# Side-chain replacements in a minibinder against FlbT

The target is the flagellar protein FlbT from Rhodospirillales, or possibly one domain of it, and the binder is a 75-residue minibinder.

Target sequence: MPLKFTLRPGEKVIVNGAVIGRGEEPGSFYLFNKANFLRGREVMKEEKADTIEKKLYLIIQLIYLFPEDAPGNLEKFEIILAETMRHRPDSLTELTEVARLVHSGDYYRALKATAKLF

Starting binder sequence: MDLDELLDRYFSNVDSKTLKRLKKVFFSIEERFKDGSKGERAIDLKILEGSFGKAFLGEEKAKEFSKEFRELVEQ

The two are predicted to dock like this:
């Protein structure tokens, strides 16, 4: 069963790294296949990632949206995660959960878990 | 040797507050390891070696720690 979605005026989504925005006419969309889908309000922009937690979010976002680059980005993820653990030892339980979600391939839930550290 | 003693041995370079938090995490991993699938155990071991190793131990000690942890929980 395809995923049906709509966009409000000015709303954007990312589907497998492509940015889709609404044109002038209203309409609905169908995703007939599984895709790496992220709404515009969930997107971390590189210029906004000014804390280590946001940089962690950003690297997970890149792994999620661009799977062909994942091996290199997973290496960067481990570096950023280690730095975050040293910075926030109070959050080791939460950071371990983020790591578990990333290593199990559950990148969307990893993004949600990381956002709670902001 | 128990898990508490193992953690004291490997994480002696961190302050006591951080060590207390590490212990909470590792005891939780130990409990998950008992009931986890083969795949879940592999992920937890990867976290111990890769993530905690990079944060606190260095590559060589992380591999040693991961091996000893596995031996301890599989008894």
């Amino acid at each position: 069963m395809p995923l049906k979605f709509t966009l409000r005026p000015g709303e954007k989504v990312i589907v497998n790294g492509a940015v889709i925005g609404r044109g002038e006419e209203p309409g609905s969309f169908y995703l007939f296949n599984k895709a790496n889908f992220l709404r515009g309000r969930e997107v971390m922009k590189e210029e906004k990632a000014d804390t280590i937690e946001k940089k962690l979010y950003l690297i997970i976002q890149l792994i999620y949206l661009f799977p062909e680059d994942a091996p290199g980005n997973l290496e960067k993820f481990e570096i950023i995660l280690a730095e975050t653990m040293r910075h926030r030892p109070d959050s080791l339980t939460e950071l371990t959960e983020v790591a578990r979600l990333v290593h199990s391939g559950d990148y969307y839930r990893a993004l949600k878990a990381t956002a709670k550290l902001f | 040797m128990d898990l508490d003693e193992l953690l004291d041995r490997y994480f002696s370079n961190v302050d006591s507050k951080t060590l207390k938090r590490l212990k909470k995490v590792f005891f939780s991993i130990e409990e998950r390891f008992k009931d986890g699938s083969k795949g879940e155990r592999a992920i937890d071991l990867k976290i111990l070696e890769g993530s905690f190793g990079k944060a606190f131990l260095g590559e060589e000690k992380a591999k040693e720690f991961s091996k000893e942890f596995r031996e301890l929980v599989e008894q």

The site is a mostly helical surface running from Glu78 to Ser104 of the target, with Pro89 and Asp90 in a loop. Helix 2 of the binder lies along that loop and the target's Leu92, Thr93 and Thr96. Helix 3 reaches from the target's Arg100 and His103 across to Glu78, Ala82, Met85 and Arg86. All structures and binding effects described here are computed, and none has been measured.

## Design 1. Arg21→Asn

Arg21, in helix 2 of the starting binder, rests against the target's Asp90 and forms a salt bridge with it. Replacing it with asparagine is predicted to strengthen binding.

Asn21 gives up Asp90 and instead lies against the target's Pro89, hydrogen-bonding to its backbone. Elsewhere, the binder's Ser51, Phe52 and Phe56 gain contacts with Met85, Leu92 and Arg86, respectively, while Val25 loses Thr93. A short amide may let the binder settle closer to the loop than a long arginine does. Asn21 is carried forward.

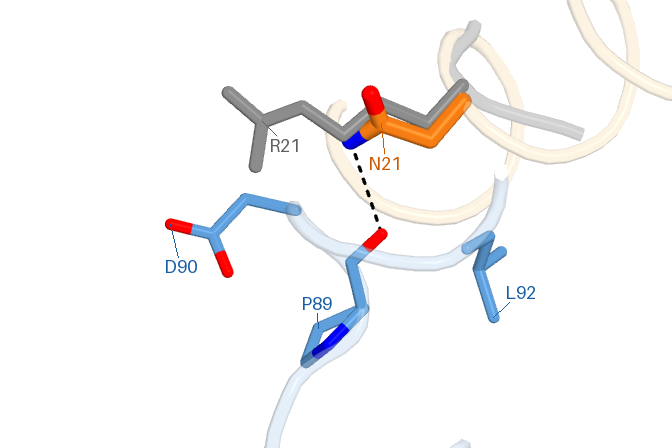
Arg21→Asn beside the target's Pro89, Asp90 and Leu92, with the old side chain in gray, the new one in orange and target residues in blue. The close-ups each come from a single predicted structure, whose polar contacts are dashed; the text counts only contacts that most of the models share.

## Design 2. Ile47→Thr

In helix 3, the binder's Ile47 packs against the target's Ala99 and Arg100. With threonine here, predicted affinity decreases relative to the best design so far.

Thr47 hydrogen-bonds to the target's His103 but leaves both former partners, while the binder's Val25 regains Thr93. The polar bond apparently does not repay the loss of hydrocarbon packing, and isoleucine stays.

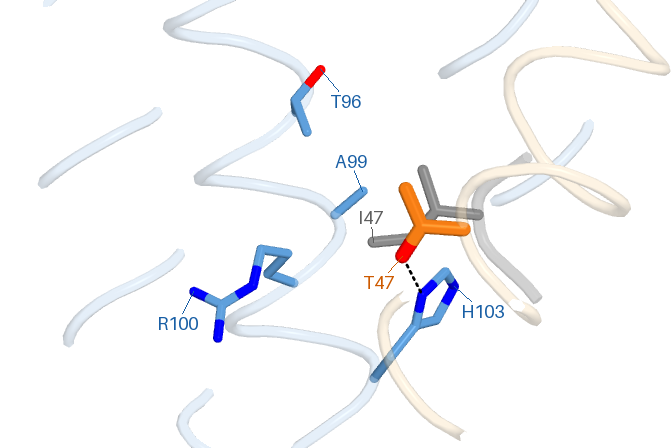
Ile47→Thr with the target's Thr96, Ala99, Arg100 and His103.

## Design 3. Asp2→Thr

Asp2 sits in a loop at the binder's N terminus and makes no lasting contact with the target. Threonine leaves predicted affinity essentially unchanged.

Thr2 is also clear of the target, so removing the negative charge probably has little bearing on the interface. The replacement is not kept.

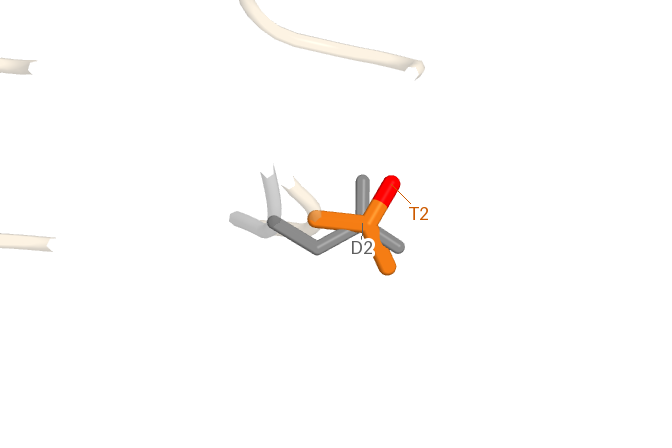
Asp2→Thr, with no target residue near enough to be drawn.

## Design 4. Ile43→His

Ile43, in binder helix 3, lies against the target's Arg100, His103 and Ser104. When it becomes histidine, the modelled interface deteriorates sharply.

His43 still touches His103 and Ser104 and adds a hydrogen bond to the His103 backbone, but it loses Arg100. Farther along the helix, the binder's Ala55 loses its backbone hydrogen bond to the target's Arg86, and Phe56 its packing on that residue. A flat, polar ring may fit this patch poorly enough to shift the whole helix. Ile43 is retained.

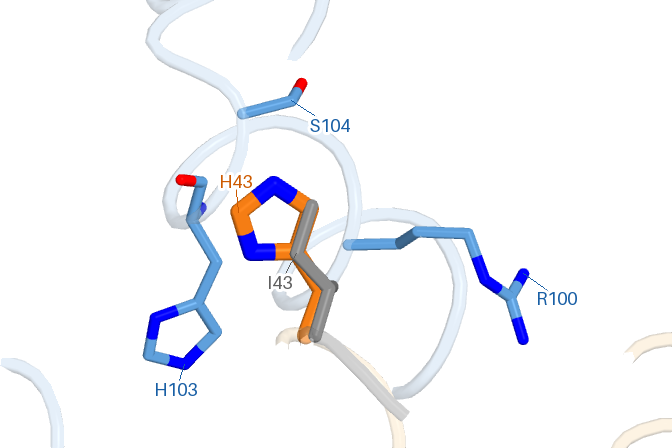
Ile43→His with the target's Arg100, His103 and Ser104.

## Design 5. Leu48→Ile

Leu48 belongs to binder helix 3 but has no persistent contact with the target. Its replacement by isoleucine is favored by the calculation.

Ile48 does not engage the target either, yet the binder's Val25 recovers Thr93 and Ile47 gains His103. The effect is presumably indirect: moving the branch point of the side chain may adjust how the binder's helices sit together. Ile48 joins Asn21 in the best design so far.

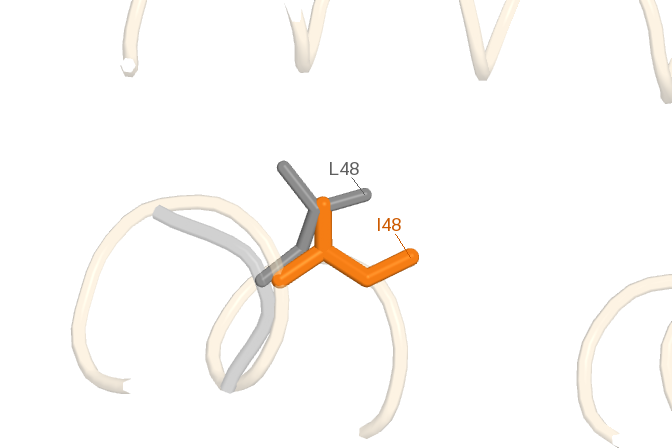
Leu48→Ile, which has no target residue close enough to show.

## Design 6. Val25→Ala

From helix 2, the binder's Val25 touches the target's Leu92, Thr93 and Thr96. Shortening it to alanine makes little difference to predicted binding.

Ala25 reaches only Leu92, but the binder's Ile29 now meets Thr96 and may make up for part of the loss. Valine remains in place.

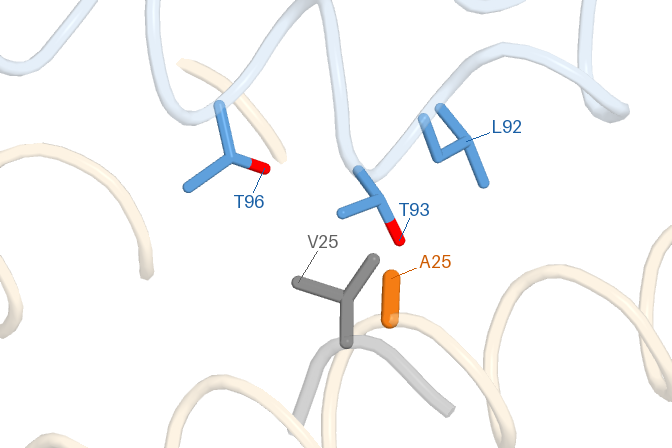
Val25→Ala with the target's Leu92, Thr93 and Thr96.

## Design 7. Ile43→Pro

Proline now replaces the binder's Ile43, which packs on the target's Arg100, His103 and Ser104. This is predicted to weaken binding greatly.

Pro43 holds no stable contact with the target. In helix 2, the binder's Asn21 shifts its packing from Pro89 to Leu92, and Val25 loses Thr93. Proline has little reach and, lacking a backbone NH, can distort a helix. Like histidine, it fails to pack against Arg100, which suggests that isoleucine's nonpolar fit to this patch matters. The replacement is discarded.

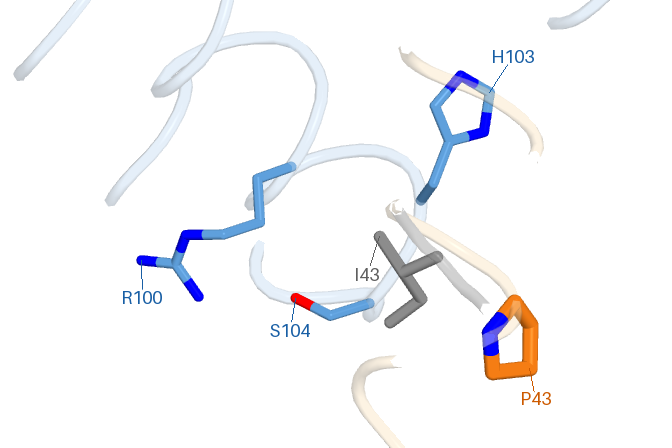
Ile43→Pro beside the target's Arg100, His103 and Ser104.

## Design 8. Gly50→Asn

Gly50, in binder helix 3, only grazes the target's Glu78. With asparagine in its place, the calculation shows no clear preference.

Asn50 is just as marginal to Glu78. There seems to be room for a side chain here, but the amide finds no firm partner, and glycine is kept.

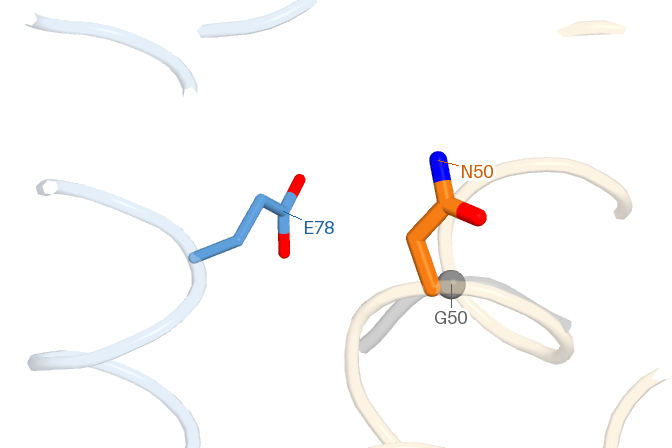
Gly50→Asn near the target's Glu78.

## Design 9. Ile47→Thr

Threonine is introduced at binder position 47 again, this time alongside Ile48, where Ile47 touches the target's His103 as well as Ala99 and Arg100. The replacement is disfavored by the calculation.

Thr47 packs on His103 and hydrogen-bonds to it, but loses Ala99 and Arg100. The binder's Ile43 also loses His103, and Phe52 moves from Leu92 to Thr96. The same result in both backgrounds supports the inference that this position needs nonpolar bulk against Ala99 and the aliphatic stem of Arg100. Ile47 stays.

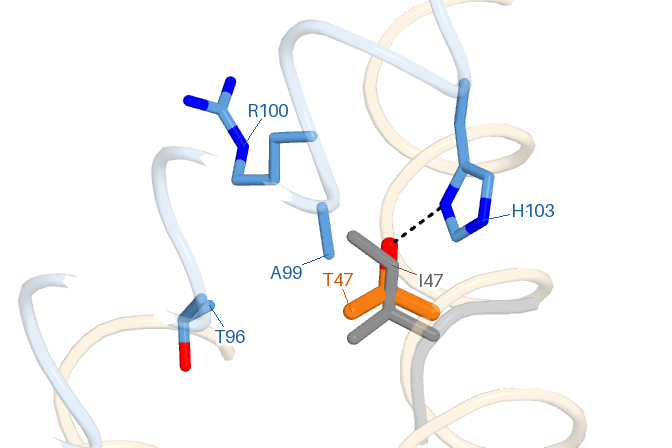
Ile47→Thr in the Ile48 background, with the target's Thr96, Ala99, Arg100 and His103.

## Design 10. Lys54→Arg

Lys54, in binder helix 3, lies against the target's Glu78 and Ala82 and makes a backbone hydrogen bond with Arg86. Predicted affinity is about the same with arginine.

Arg54 preserves these contacts, touches the target's Ile79 and forms a salt bridge with Glu75. An ion pair at the edge of an interface competes with water, which may explain why it brings no evident gain. Lysine is retained.

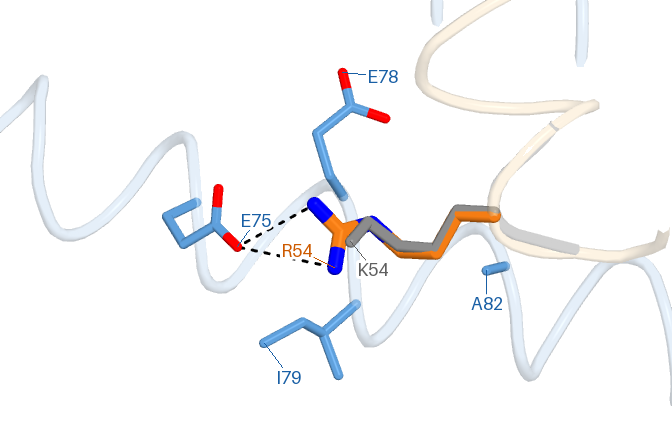
Lys54→Arg with the target's Glu75, Glu78, Ile79 and Ala82.

## Design 11. Phe27→Arg

Phe27 is in binder helix 2 and does not consistently touch the target. Exchanging it for arginine leaves the modelled interface about as favorable as before.

Arg27 likewise stays clear of the target, although the binder's Val25 loses Thr96. Even a large change in chemistry seems tolerable at this position outside the contact surface. It is not carried forward.

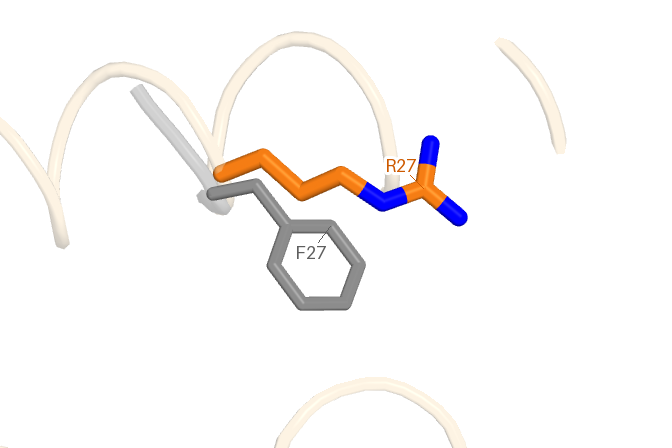
Phe27→Arg, with no target residue within drawing distance.

## Design 12. Ser51→Thr

The binder's Ser51, in helix 3, hydrogen-bonds to the target's Glu78 and rests on Met85. Threonine, larger by a methyl group, is predicted to weaken binding.

Thr51 keeps both interactions and adds the target's Leu81, but its neighbors lose ground: Phe52 parts from Leu92, Lys54 from Ala82 and Phe56 from Arg86. The extra methyl probably props the helix away from a closely fitting surface. Serine stays.

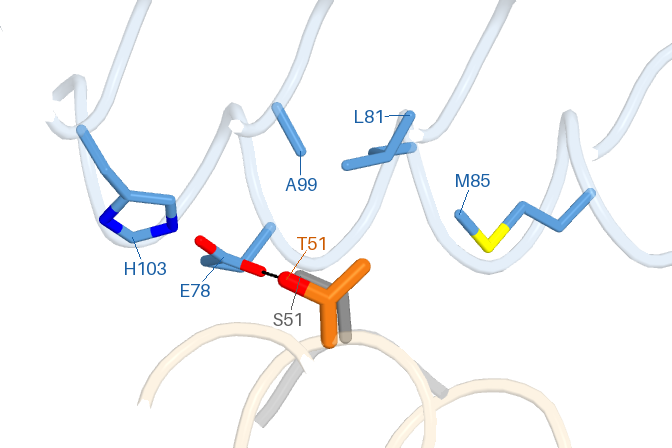
Ser51→Thr among the target's Glu78, Leu81, Met85, Ala99 and His103.

## Design 13. Arg32→Gln

Arg32, in binder helix 2, lies against the target's Arg100, bringing like charges together. Glutamine has no appreciable effect on predicted affinity.

Gln32 removes the charge pairing and hydrogen-bonds to Arg100, while the binder's Val25 loses Thr96. These changes may offset each other, or the repulsion may have been mild to begin with. Arg32 is kept.

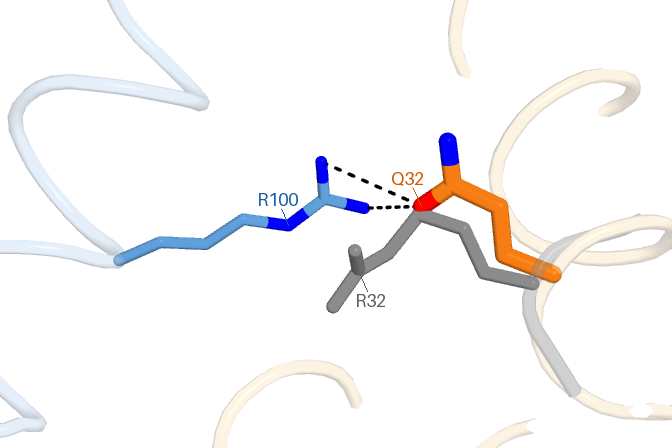
Arg32→Gln next to the target's Arg100.

## Design 14. Lys54→Leu

Leucine replaces the binder's Lys54, which touches the target's Glu78 and Ala82 and has a backbone hydrogen bond with Arg86. The calculation treats the two residues as roughly equivalent.

Leu54 maintains all of these interactions and also reaches the target's Ile79. Since lysine, arginine and leucine fare alike, the position probably contributes through hydrocarbon packing and the backbone bond more than through charge. Lysine again remains.

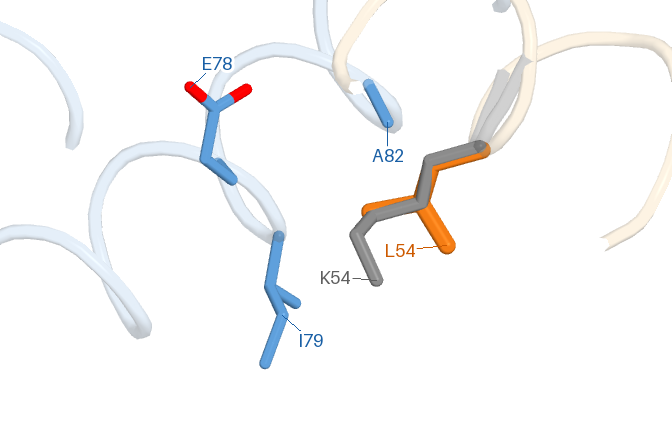
Lys54→Leu with the target's Glu78, Ile79 and Ala82.

## Design 15. Ala55→Ile

Ala55, in binder helix 3, sits against the target's Ala82 and Met85 and makes a backbone hydrogen bond with Arg86. With isoleucine, predicted affinity decreases steeply.

Ile55 keeps Ala82 and the hydrogen bond but loses Met85. The adjacent Lys54 loses Glu78, Ala82 and its own backbone bond with Arg86. A bulky, branched side chain likely cannot fit where alanine's methyl does, and so pushes this part of the helix off the target. Alanine is retained.

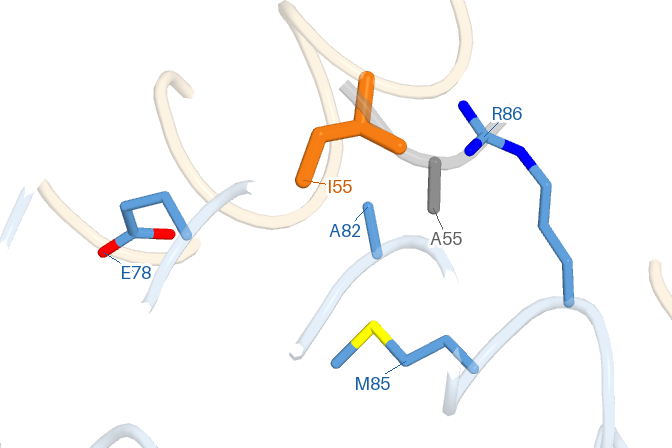
Ala55→Ile with the target's Glu78, Ala82, Met85 and Arg86.

## Design 16. Thr18→Val

Thr18, in binder helix 2, rests on the target's Pro89. Replacing it with valine leaves predicted binding much as it was.

Val18 makes the same contact. The two residues have nearly the same shape, so the threonine hydroxyl appears unimportant here. The replacement is not adopted.

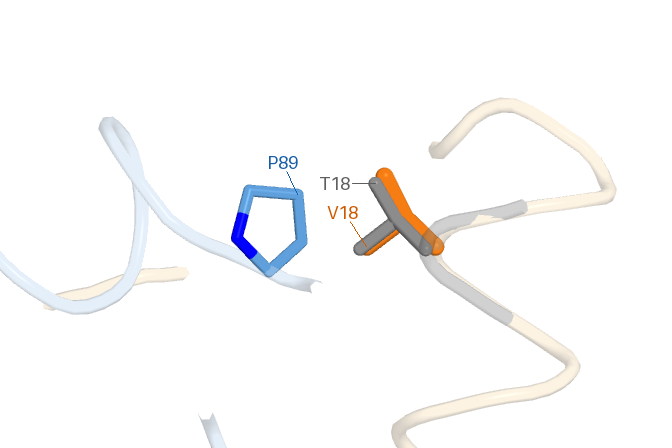
Thr18→Val against the target's Pro89.

## The resulting binder

The best design overall is design 5, which combines Arg21→Asn with Leu48→Ile. The calculation strongly favors it over the starting binder and models its interface with confidence.

Final binder sequence: MDLDELLDRYFSNVDSKTLKNLKKVFFSIEERFKDGSKGERAIDLKIIEGSFGKAFLGEEKAKEFSKEFRELVEQ

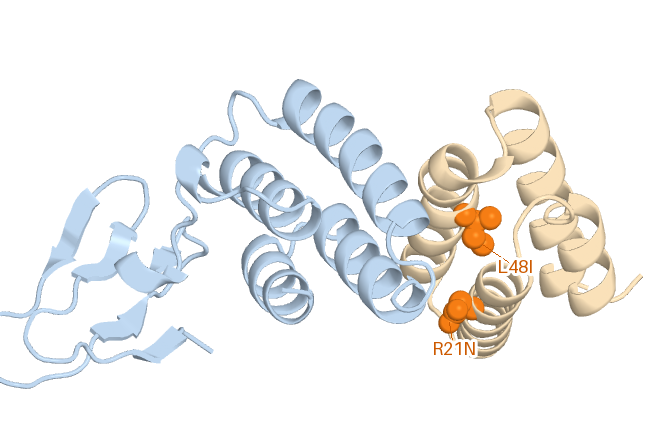
The whole final complex, with the target in pale blue, the binder in pale orange and the side chains that differ from the start as orange spheres.

## What the predictions favor against FlbT

Binder helix 3 appears to carry most of the interface. At one end, the predictions favor isoleucine at positions 43 and 47, covering the target's Ala99, Arg100, His103 and Ser104, with the binder's Asp44 forming a salt bridge to Arg100. At the other, they favor small residues: serine at 51, bonded to the target's Glu78, and alanine at 55, against Ala82 and Met85. These seem to let the binder's Phe52 and Phe56, neither of which was varied, lie on Met85 and Leu92, and to preserve the backbone hydrogen bonds with Arg86.

In helix 2, a short amide at position 21 that reaches the backbone of the target's Pro89 is preferred to an arginine paired with Asp90. Isoleucine is preferred to leucine at 48 despite making no direct contact. Binder positions 2, 18, 25, 27, 32, 50 and 54 tolerate the replacements tried.

The predictions argue against histidine or proline at 43, threonine at 47, and added branched bulk at 51 or 55. On this surface, they favor preserving close packing over gaining a hydrogen bond or salt bridge at its expense.